# Side-chain substitutions at a minibinder–hydrolase interface

The target was a hydrolase, or possibly one domain of it: METDYKIIAVDFDGTLCYSNWPDLGAPNKTLIEYLIKEKAAGNKLILWTCRAGQALMDATRWCEDHGVSFDAVNDNLPEIVELYGNNSRKITCDLYIDDRSVYIDAMGNLQGAAL

The starting design was a 94-residue minibinder: GITETFKGEDDKGKYDLMVMARENKYTGKKRVAMLFVPVSEDEEERTALITIPLKEFEKMSKKDIKKLVKKYRRSVDDELLEKIFEVVKKFKNQ

This is the structural model for those sequences.
Amino acid sequence: METDYKIIAVDFDGTLCYSNWPDLGAPNKTLIEYLIKEKAAGNKLILWTCRAGQALMDATRWCEDHGVSFDAVNDNLPEIVELYGNNSRKITCDLYIDDRSVYIDAMGNLQGAAL
Amino acid sequence: GITETFKGEDDKGKYDLMVMARENKYTGKKRVAMLFVPVSEDEEERTALITIPLKEFEKMSKKDIKKLVKKYRRSVDDELLEKIFEVVKKFKNQ
Repeated sequence: METDYKIIAVDFDGTLCYSNWPDLGAPNKTLIEYLIKEKAAGNKLILWTCRAGQALMDATRWCEDHGVSFDAVNDNLPEIVELYGNNSRKITCDLYIDDRSVYIDAMGNLQGAAL
Repeated sequence: GITETFKGEDDKGKYDLMVMARENKYTGKKRVAMLFVPVSEDEEERTALITIPLKEFEKMSKKDIKKLVKKYRRSVDDELLEKIFEVVKKFKNQ
């Protein structure tokens, strides 16, 4: 990506909020503090969640109440859409933060909490 | 802060609009957020989130806000536009 800032996509349930669907739960304070610092540094945040409708609005409001303000919700940033001339369903970002993820390390090995 | 949700509809379908006017407790900065959440059965429709510093919102006319919303490929009618401005006015009067 050719922006001067980082784009961070972050999940809600089990990541930002230790929820037990449909109930909200305790905040992930460490992650929230990290995201607030990233936003203050000029980086952009996307809420990347399976929530829809009222549940999505509840989650977005909950994040605002905890100081996390997003630049997009379940969508690419407008400047990314303009750059590529389309709006892919996969979010273009520099970093995905999700409790249910596996990543490939520099040696080609699988890493993550599910392993 | 003030948060209110309204119902709307445009050429892409029905949506819920959540308008939040609030001060971030960590930065002290005040902003207005407009979140458009599709209600239709068309799962291809996406959310749209528009955020504006309060100071910039205060410089914008209703026509300016309509134009801004169109850049995010949504639209608001005059009644909904009045409601958006009322949320911000309530927040400012706190």

All structures and effects on binding were computed with a model, not measured.

## The binder's sheet and its flanking loops

The first step, T3Q/V37I, changed binder T3, which lay against target R61, and binder V37, which touched target G53 and M57. It was predicted to be strongly deleterious, so the starting sequence remained the working design. No reliable complex emerged; the larger side chains may have fitted poorly against the target helix.

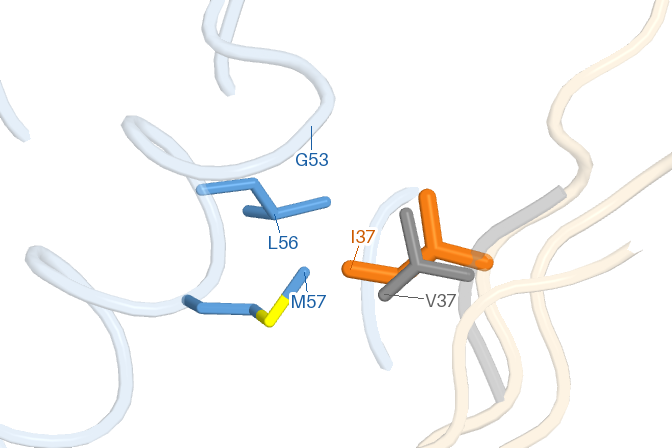
V37I near target G53, L56 and M57, with the old side chain gray, the new one orange and target residues blue. Throughout, dashed lines are the polar contacts of just the one model drawn; a bond that most other predictions lack is treated as absent in the text.

In R22H/T47H, the original arginine formed a salt bridge with target D65 near the like-charged R61, and the threonine hydrogen-bonded to the backbone of target V73. The pair was predicted to be deleterious and was dropped. The binder's placement became uncertain, perhaps because histidine could not reproduce those polar contacts.

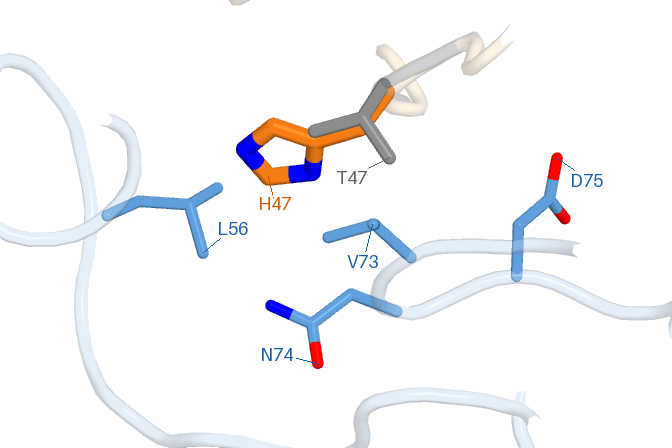
T47H beside target L56, V73, N74 and D75.

M18F/T51R replaced a methionine resting on target M57, T60 and R61 and a threonine grazing target F70. A strongly deleterious prediction ruled it out. The model found no dependable arrangement, and a rigid ring may have suited the helix surface less well than flexible methionine.

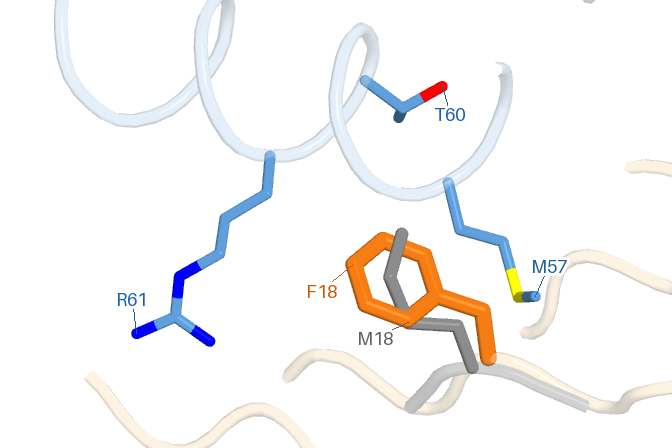
M18F with target M57, T60 and R61.

Next came M20R/L35S, at binder residues that packed against target R61 and E64, and target T60 and V73, respectively. It was predicted to be strongly deleterious and was discarded. Contacts could not be assigned, but arginine plausibly brought positive charge too near target R61, while serine gave up leucine's nonpolar bulk.

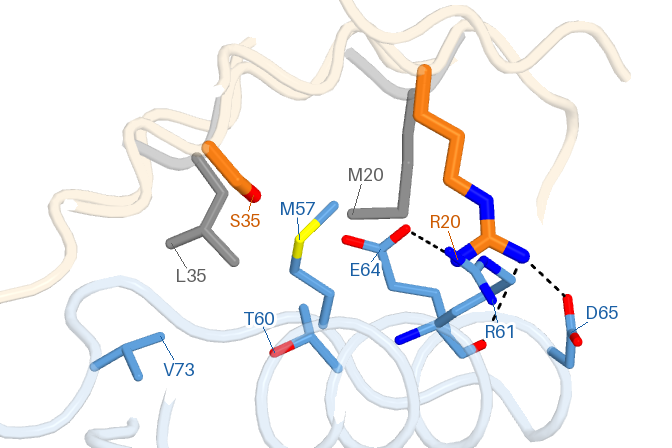
M20R/L35S near target T60, R61, E64 and V73.

N24S/K25R/Y26R/E43N altered the rim. Binder N24 and K25 hydrogen-bonded to the backbone of target G67 and D65, respectively, binder Y26 leaned on target I36 and G67, and the backbone of binder E43 bonded to target R89. The set was rejected as deleterious in the prediction. Binder R26 still touched target I36 and gained a salt bridge with target E33, but binder S24 and N43 disengaged and R25 only brushed target D65. The new charge pair apparently did not repay the lost hydrogen bonds.

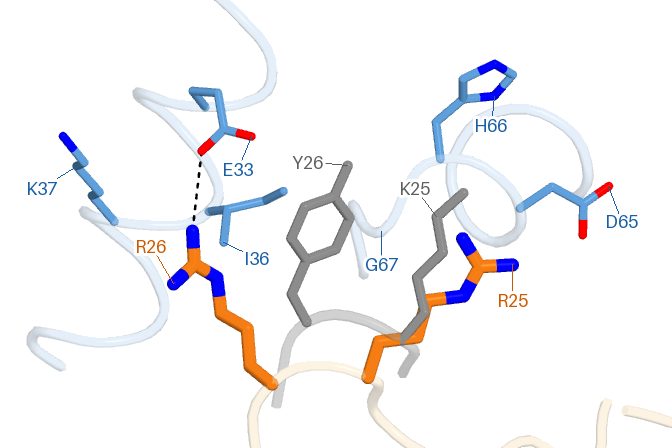
Y26R/K25R with target E33, I36, D65 and G67.

Before D16N/L49Q, binder D16 touched target M57, and binder L49 lay along target F70, D71 and A72. Predicted to be strongly deleterious, this step was also set aside. It gave no trustworthy complex, possibly because a polar amide was a poor replacement for leucine against that target loop.

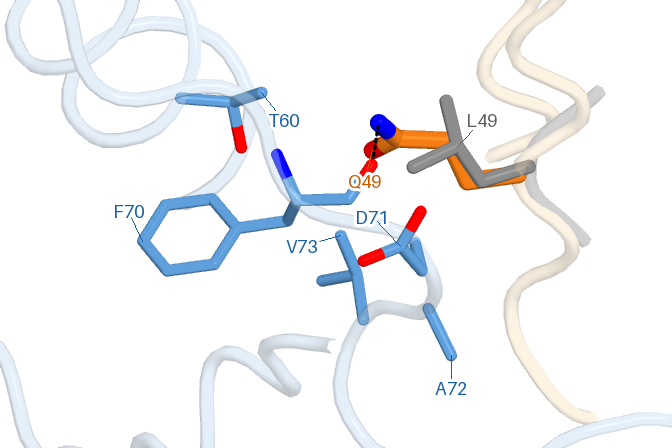
L49Q beside target T60 and F70 through V73.

## Polar contacts and the edges of the sheet

R22N/R31K exchanged two arginines that each sat near a positive target residue. Binder R22 paired with target D65 beside R61, and binder R31 hydrogen-bonded to target S69 beside K39. The step was predicted to be beneficial and became the working design. Binder N22 hydrogen-bonded to target E64, while binder K31 kept the bond to target S69 and added a salt bridge with E64. Less repulsion and a new charge pair were plausible reasons, though neither substitution was tested alone.

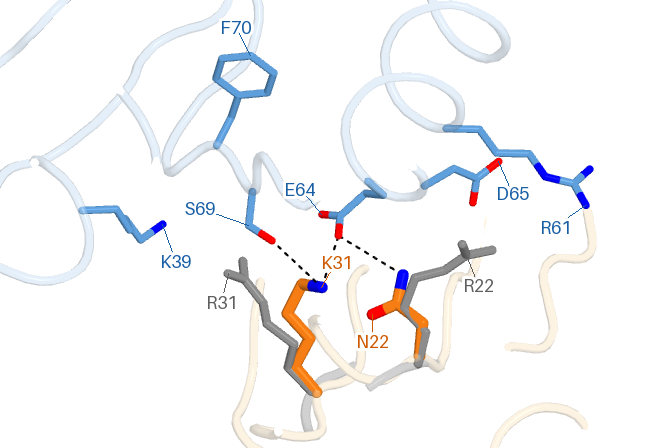
R31K/R22N among target K39, R61, E64, D65 and S69.

E45Q/T51V involved a glutamate with no lasting target contact and the threonine at the fringe of target F70. The predicted effect was neutral, and the working design stayed as it was. Glutamine likewise found no partner and valine only skimmed F70, suggesting that neither position contributed much.

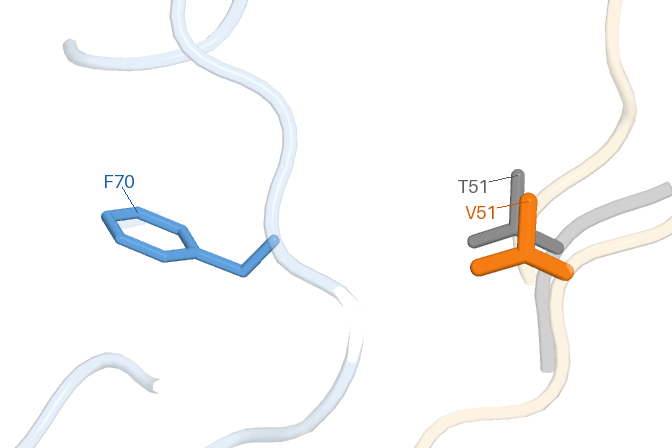
T51V next to target F70.

In N22R/Y26K/E44D/I65L, binder N22 had bonded to target E64 and binder Y26 had touched target I36 and G67, while binder E44 and I65 had no stable partner in the working design. The combination was predicted to be beneficial and was carried forward. The restored R22 packed against target E64 and paired with D65, despite nearby R61. Binder D44 formed a salt bridge with target R89, whereas binder K26 and L65 made no lasting contact. The salt bridges may have outweighed the lost rim contacts, and arginine at position 22 was evidently acceptable alongside binder K31.

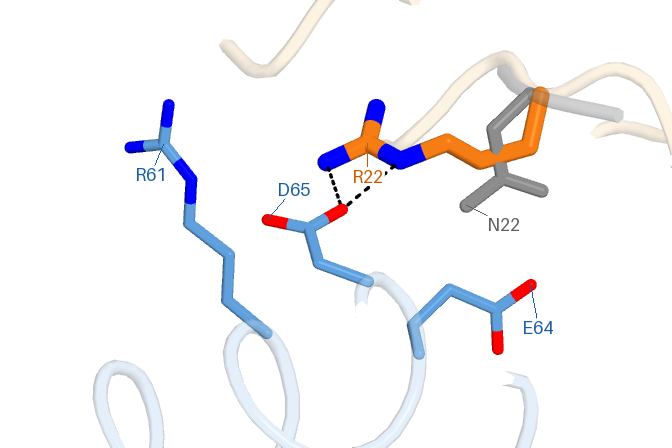
N22R with target R61, E64 and D65.

## The binder loop facing target D75

M18L/R46W changed the methionine on target M57, T60 and R61, and an arginine that packed and formed a salt bridge with target D75 while hydrogen-bonding to target N87. The prediction was strongly deleterious, and neither substitution was kept. Leucine reached only target M57, and tryptophan held no steady contact. A new salt bridge from binder R73 to target D75 apparently could not make up for these losses.

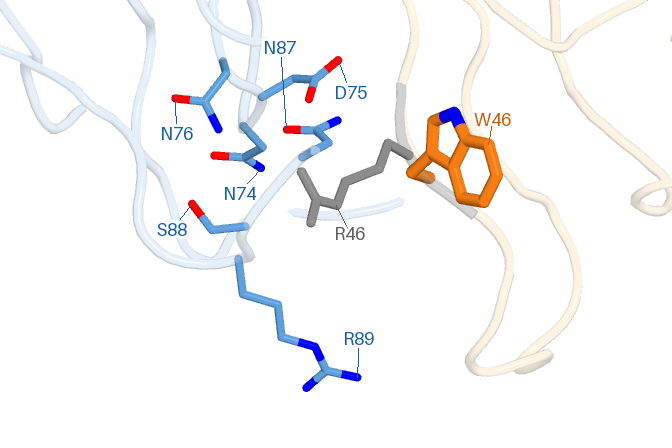
R46W near target D75, N87, S88 and R89.

R46E/T47Y/T51V/Y72F replaced the same arginine, the threonine bonded to the backbone of target V73, and residues lightly touching target F70 and P78. It was predicted to be strongly deleterious and was abandoned. Binder Y47 settled against target L56 and N74, but the backbone bond was gone and binder E46 had no partner. The acidic target D75 probably repelled the glutamate.

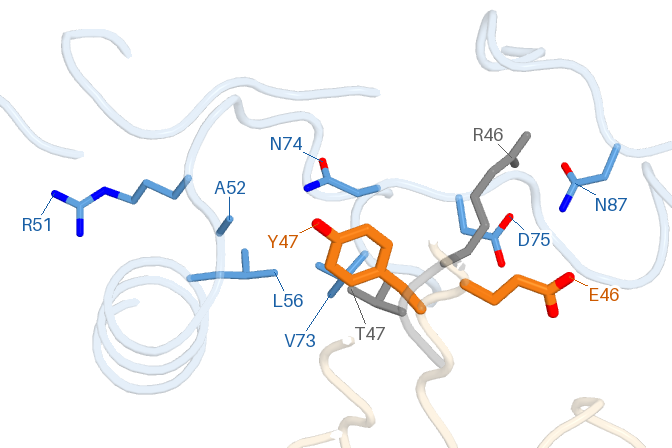
T47Y/R46E with target L56, V73, N74, D75 and N87.

## The strand along the target helix

M20N/R22N shortened the methionine lying on target R61 and E64 and the arginine contacting target E64 and D65. With a strongly deleterious predicted effect, it was not retained. The binder could not be placed reliably. Since N22 had appeared in an earlier working design, the loss of methionine packing was the likelier cause.

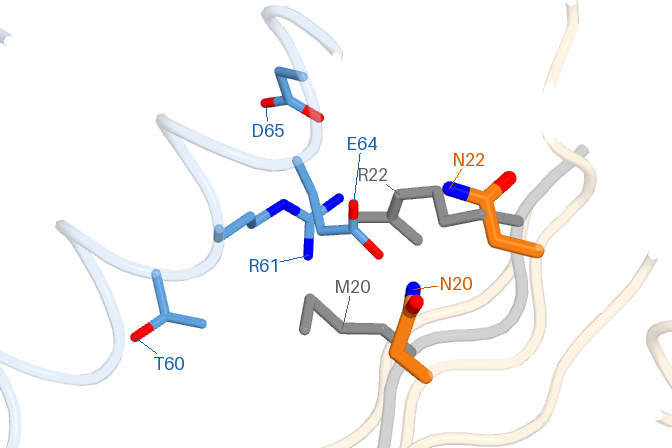
R22N/M20N beside target T60, R61, E64 and D65.

Both residues changed in D16E/M18H touched target M57, and the methionine also reached target T60 and R61. This pair was predicted to be strongly deleterious and was dropped. No clear binding mode remained; histidine may have been too polar and rigid for this patch.

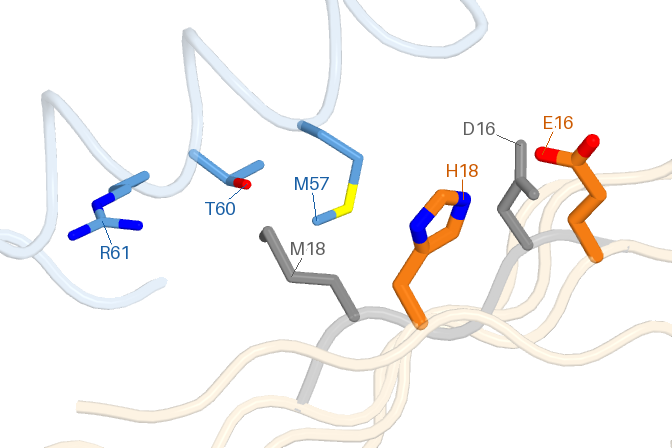
M18H/D16E near target M57, T60 and R61.

D16S/M18V put smaller side chains at those same contacts. It too was discarded as strongly deleterious in the model, again without a dependable complex. Valine is nonpolar but short and branched, so the result suggested that reach and shape mattered as well as hydrophobicity, although serine could have shared the blame.

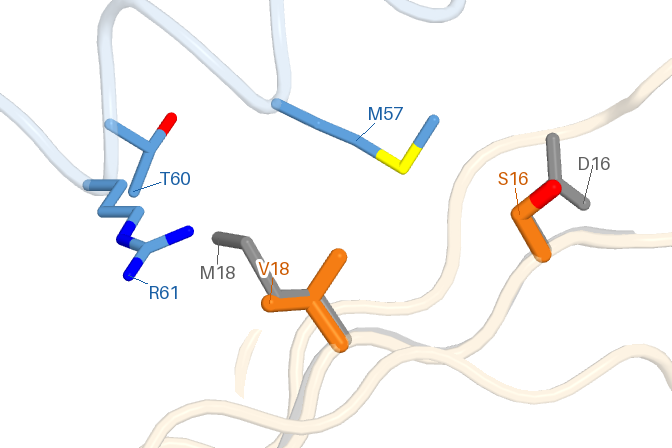
M18V/D16S near target M57, T60 and R61.

M18H/K31N/M34L/T47G revisited that methionine, along with the lysine bonded to target E64 and S69, the noncontacting binder M34, and the threonine bonded to target V73. The set was predicted to be strongly deleterious and was rejected. Histidine touched only target M57, asparagine hydrogen-bonded to target E64 and S69 without a salt bridge, and glycine scarcely met target V73. Binder T5 and D16 also left target M57, suggesting a shift in packing across the sheet.

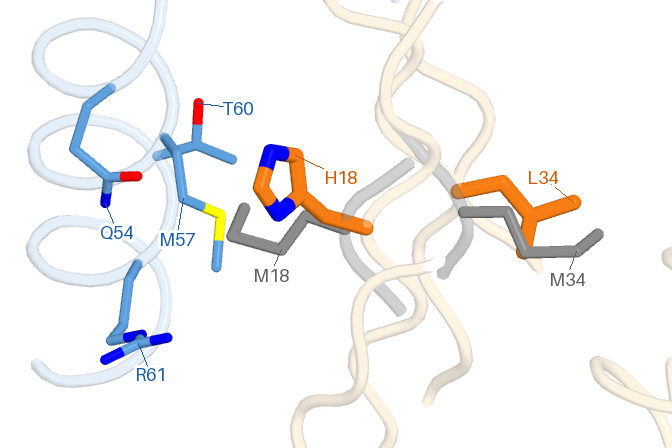
M18H/M34L with target Q54, M57, T60 and R61.

## Outlying positions and charged contacts

K55E/R74Y changed a helix residue and a loop residue of the binder, neither in steady contact with the target. The step was predicted to be beneficial, and both substitutions entered the working design. The new side chains made no lasting contact either, so the interface contacts did not explain the gain.

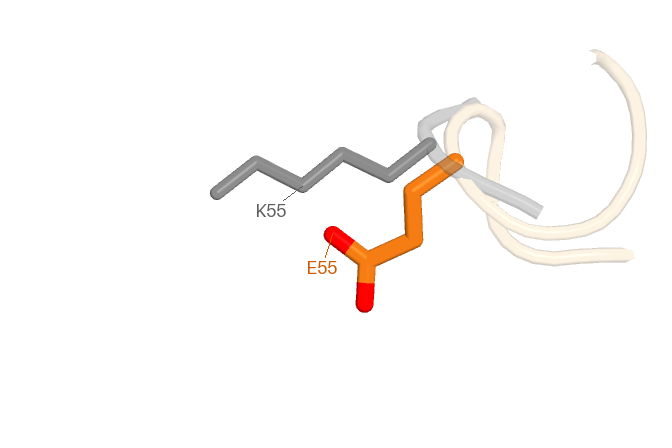
K55E, with no target residue close enough to be drawn.

T3D/M20E/L35N/R46K replaced three sheet residues that together covered target M57, T60, R61, E64 and V73, plus the arginine holding target D75 and N87. The computed effect was strongly deleterious, leaving the working design unchanged. No convincing complex formed, plausibly because polar groups had replaced much of the nonpolar packing surface.

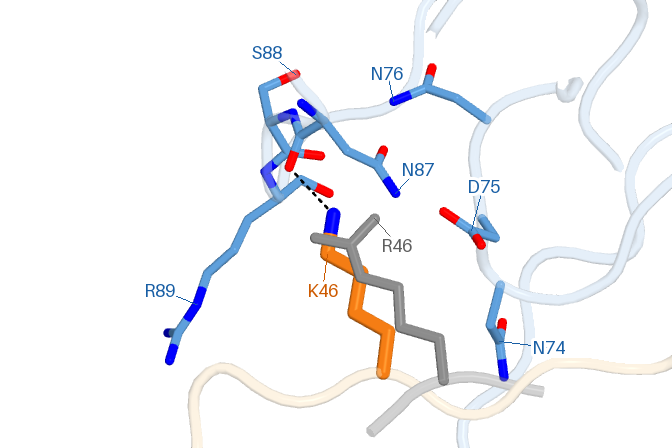
R46K near target N74, D75, N87 and R89.

In M18R/E41K/E43Q/R46K, binder M18 had lain on the target helix and binder R46 had engaged target D75 and N87. Binder E41 had no partner, and E43 only grazed target R89. The step was predicted to be strongly deleterious and was not adopted. Placement was again uncertain. The added positive charge may have been unwelcome near target R61 and R89, and lysine may have lacked arginine's hydrogen-bonding range.

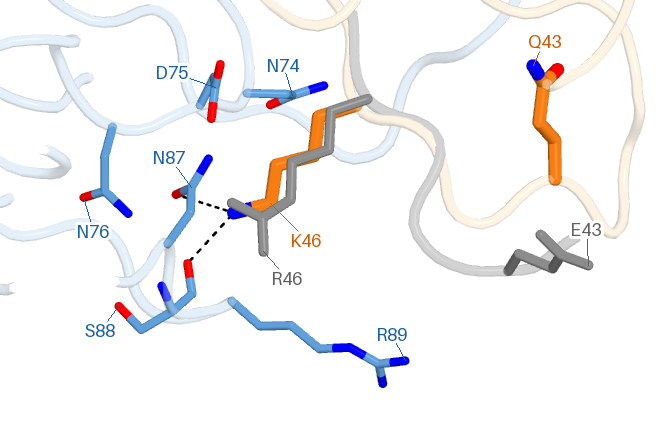
R46K/E43Q beside target D75, N87, S88 and R89.

K31R/D44E preserved both charges while lengthening the lysine bonded to target E64 and S69 and the aspartate that by then only brushed target R89. It was predicted to be strongly deleterious and was set aside. Binder R31 kept the lysine's partners and binder E44 touched target A52. However, binder R46 lost its salt bridge with target D75, and binder T5 and L35 lost their packing against target M57 and V73, respectively. These conservative substitutions may have nudged the whole binder out of position.

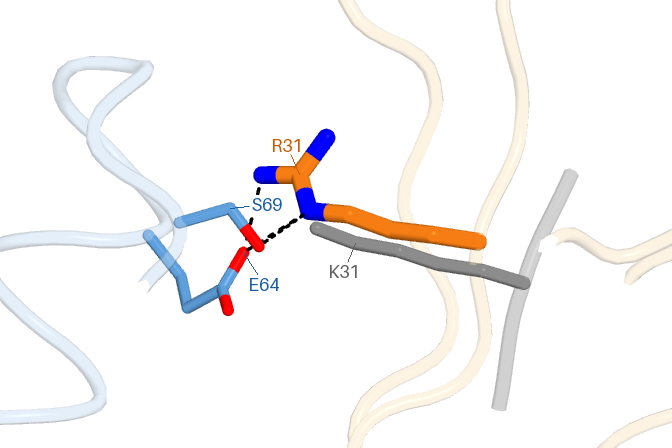
K31R with target E64 and S69.

## The interface as a whole

The best design carried Y26K/R31K/E44D/K55E/I65L/R74Y, with position 22 back at arginine. It was predicted to be far better than the start, and its interface was modelled with confidence.

Its sequence was: GITETFKGEDDKGKYDLMVMARENKKTGKKKVAMLFVPVSEDEDERTALITIPLEEFEKMSKKDLKKLVKKYRYSVDDELLEKIFEVVKKFKNQ

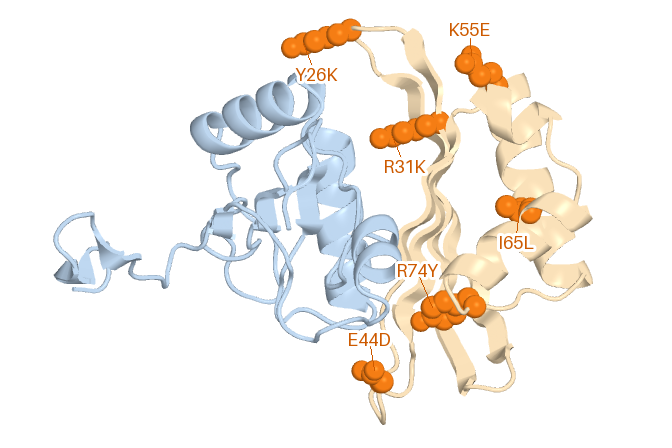
The final complex, with the target pale blue, the binder pale orange and side chains that differ from the start as orange spheres.

The predictions favored a binder sheet with well-fitted nonpolar side chains: flexible M18 and M20 against target M57, T60, R61 and E64, aliphatic L35 and V37 alongside them, and L49 on target F70, A72 and V73. Binder T3, T5 and D16 bordered this patch. Around it, the favored polar contacts were binder R46 with target D75 and N87, binder T47 with the backbone of target V73, binder K31 with target E64 and S69, and binder R22 with target D65.

Because substitutions always came in groups, these preferences remained inferences. Still, every step that replaced binder M18, M20, L35, R46 or T47 was predicted to be deleterious, while gains came from changes at the polar rim or away from the interface. The predictions argued against making the central patch polar, reshaping its side chains, removing the loop arginine at position 46, or assuming that residues of the same charge were interchangeable.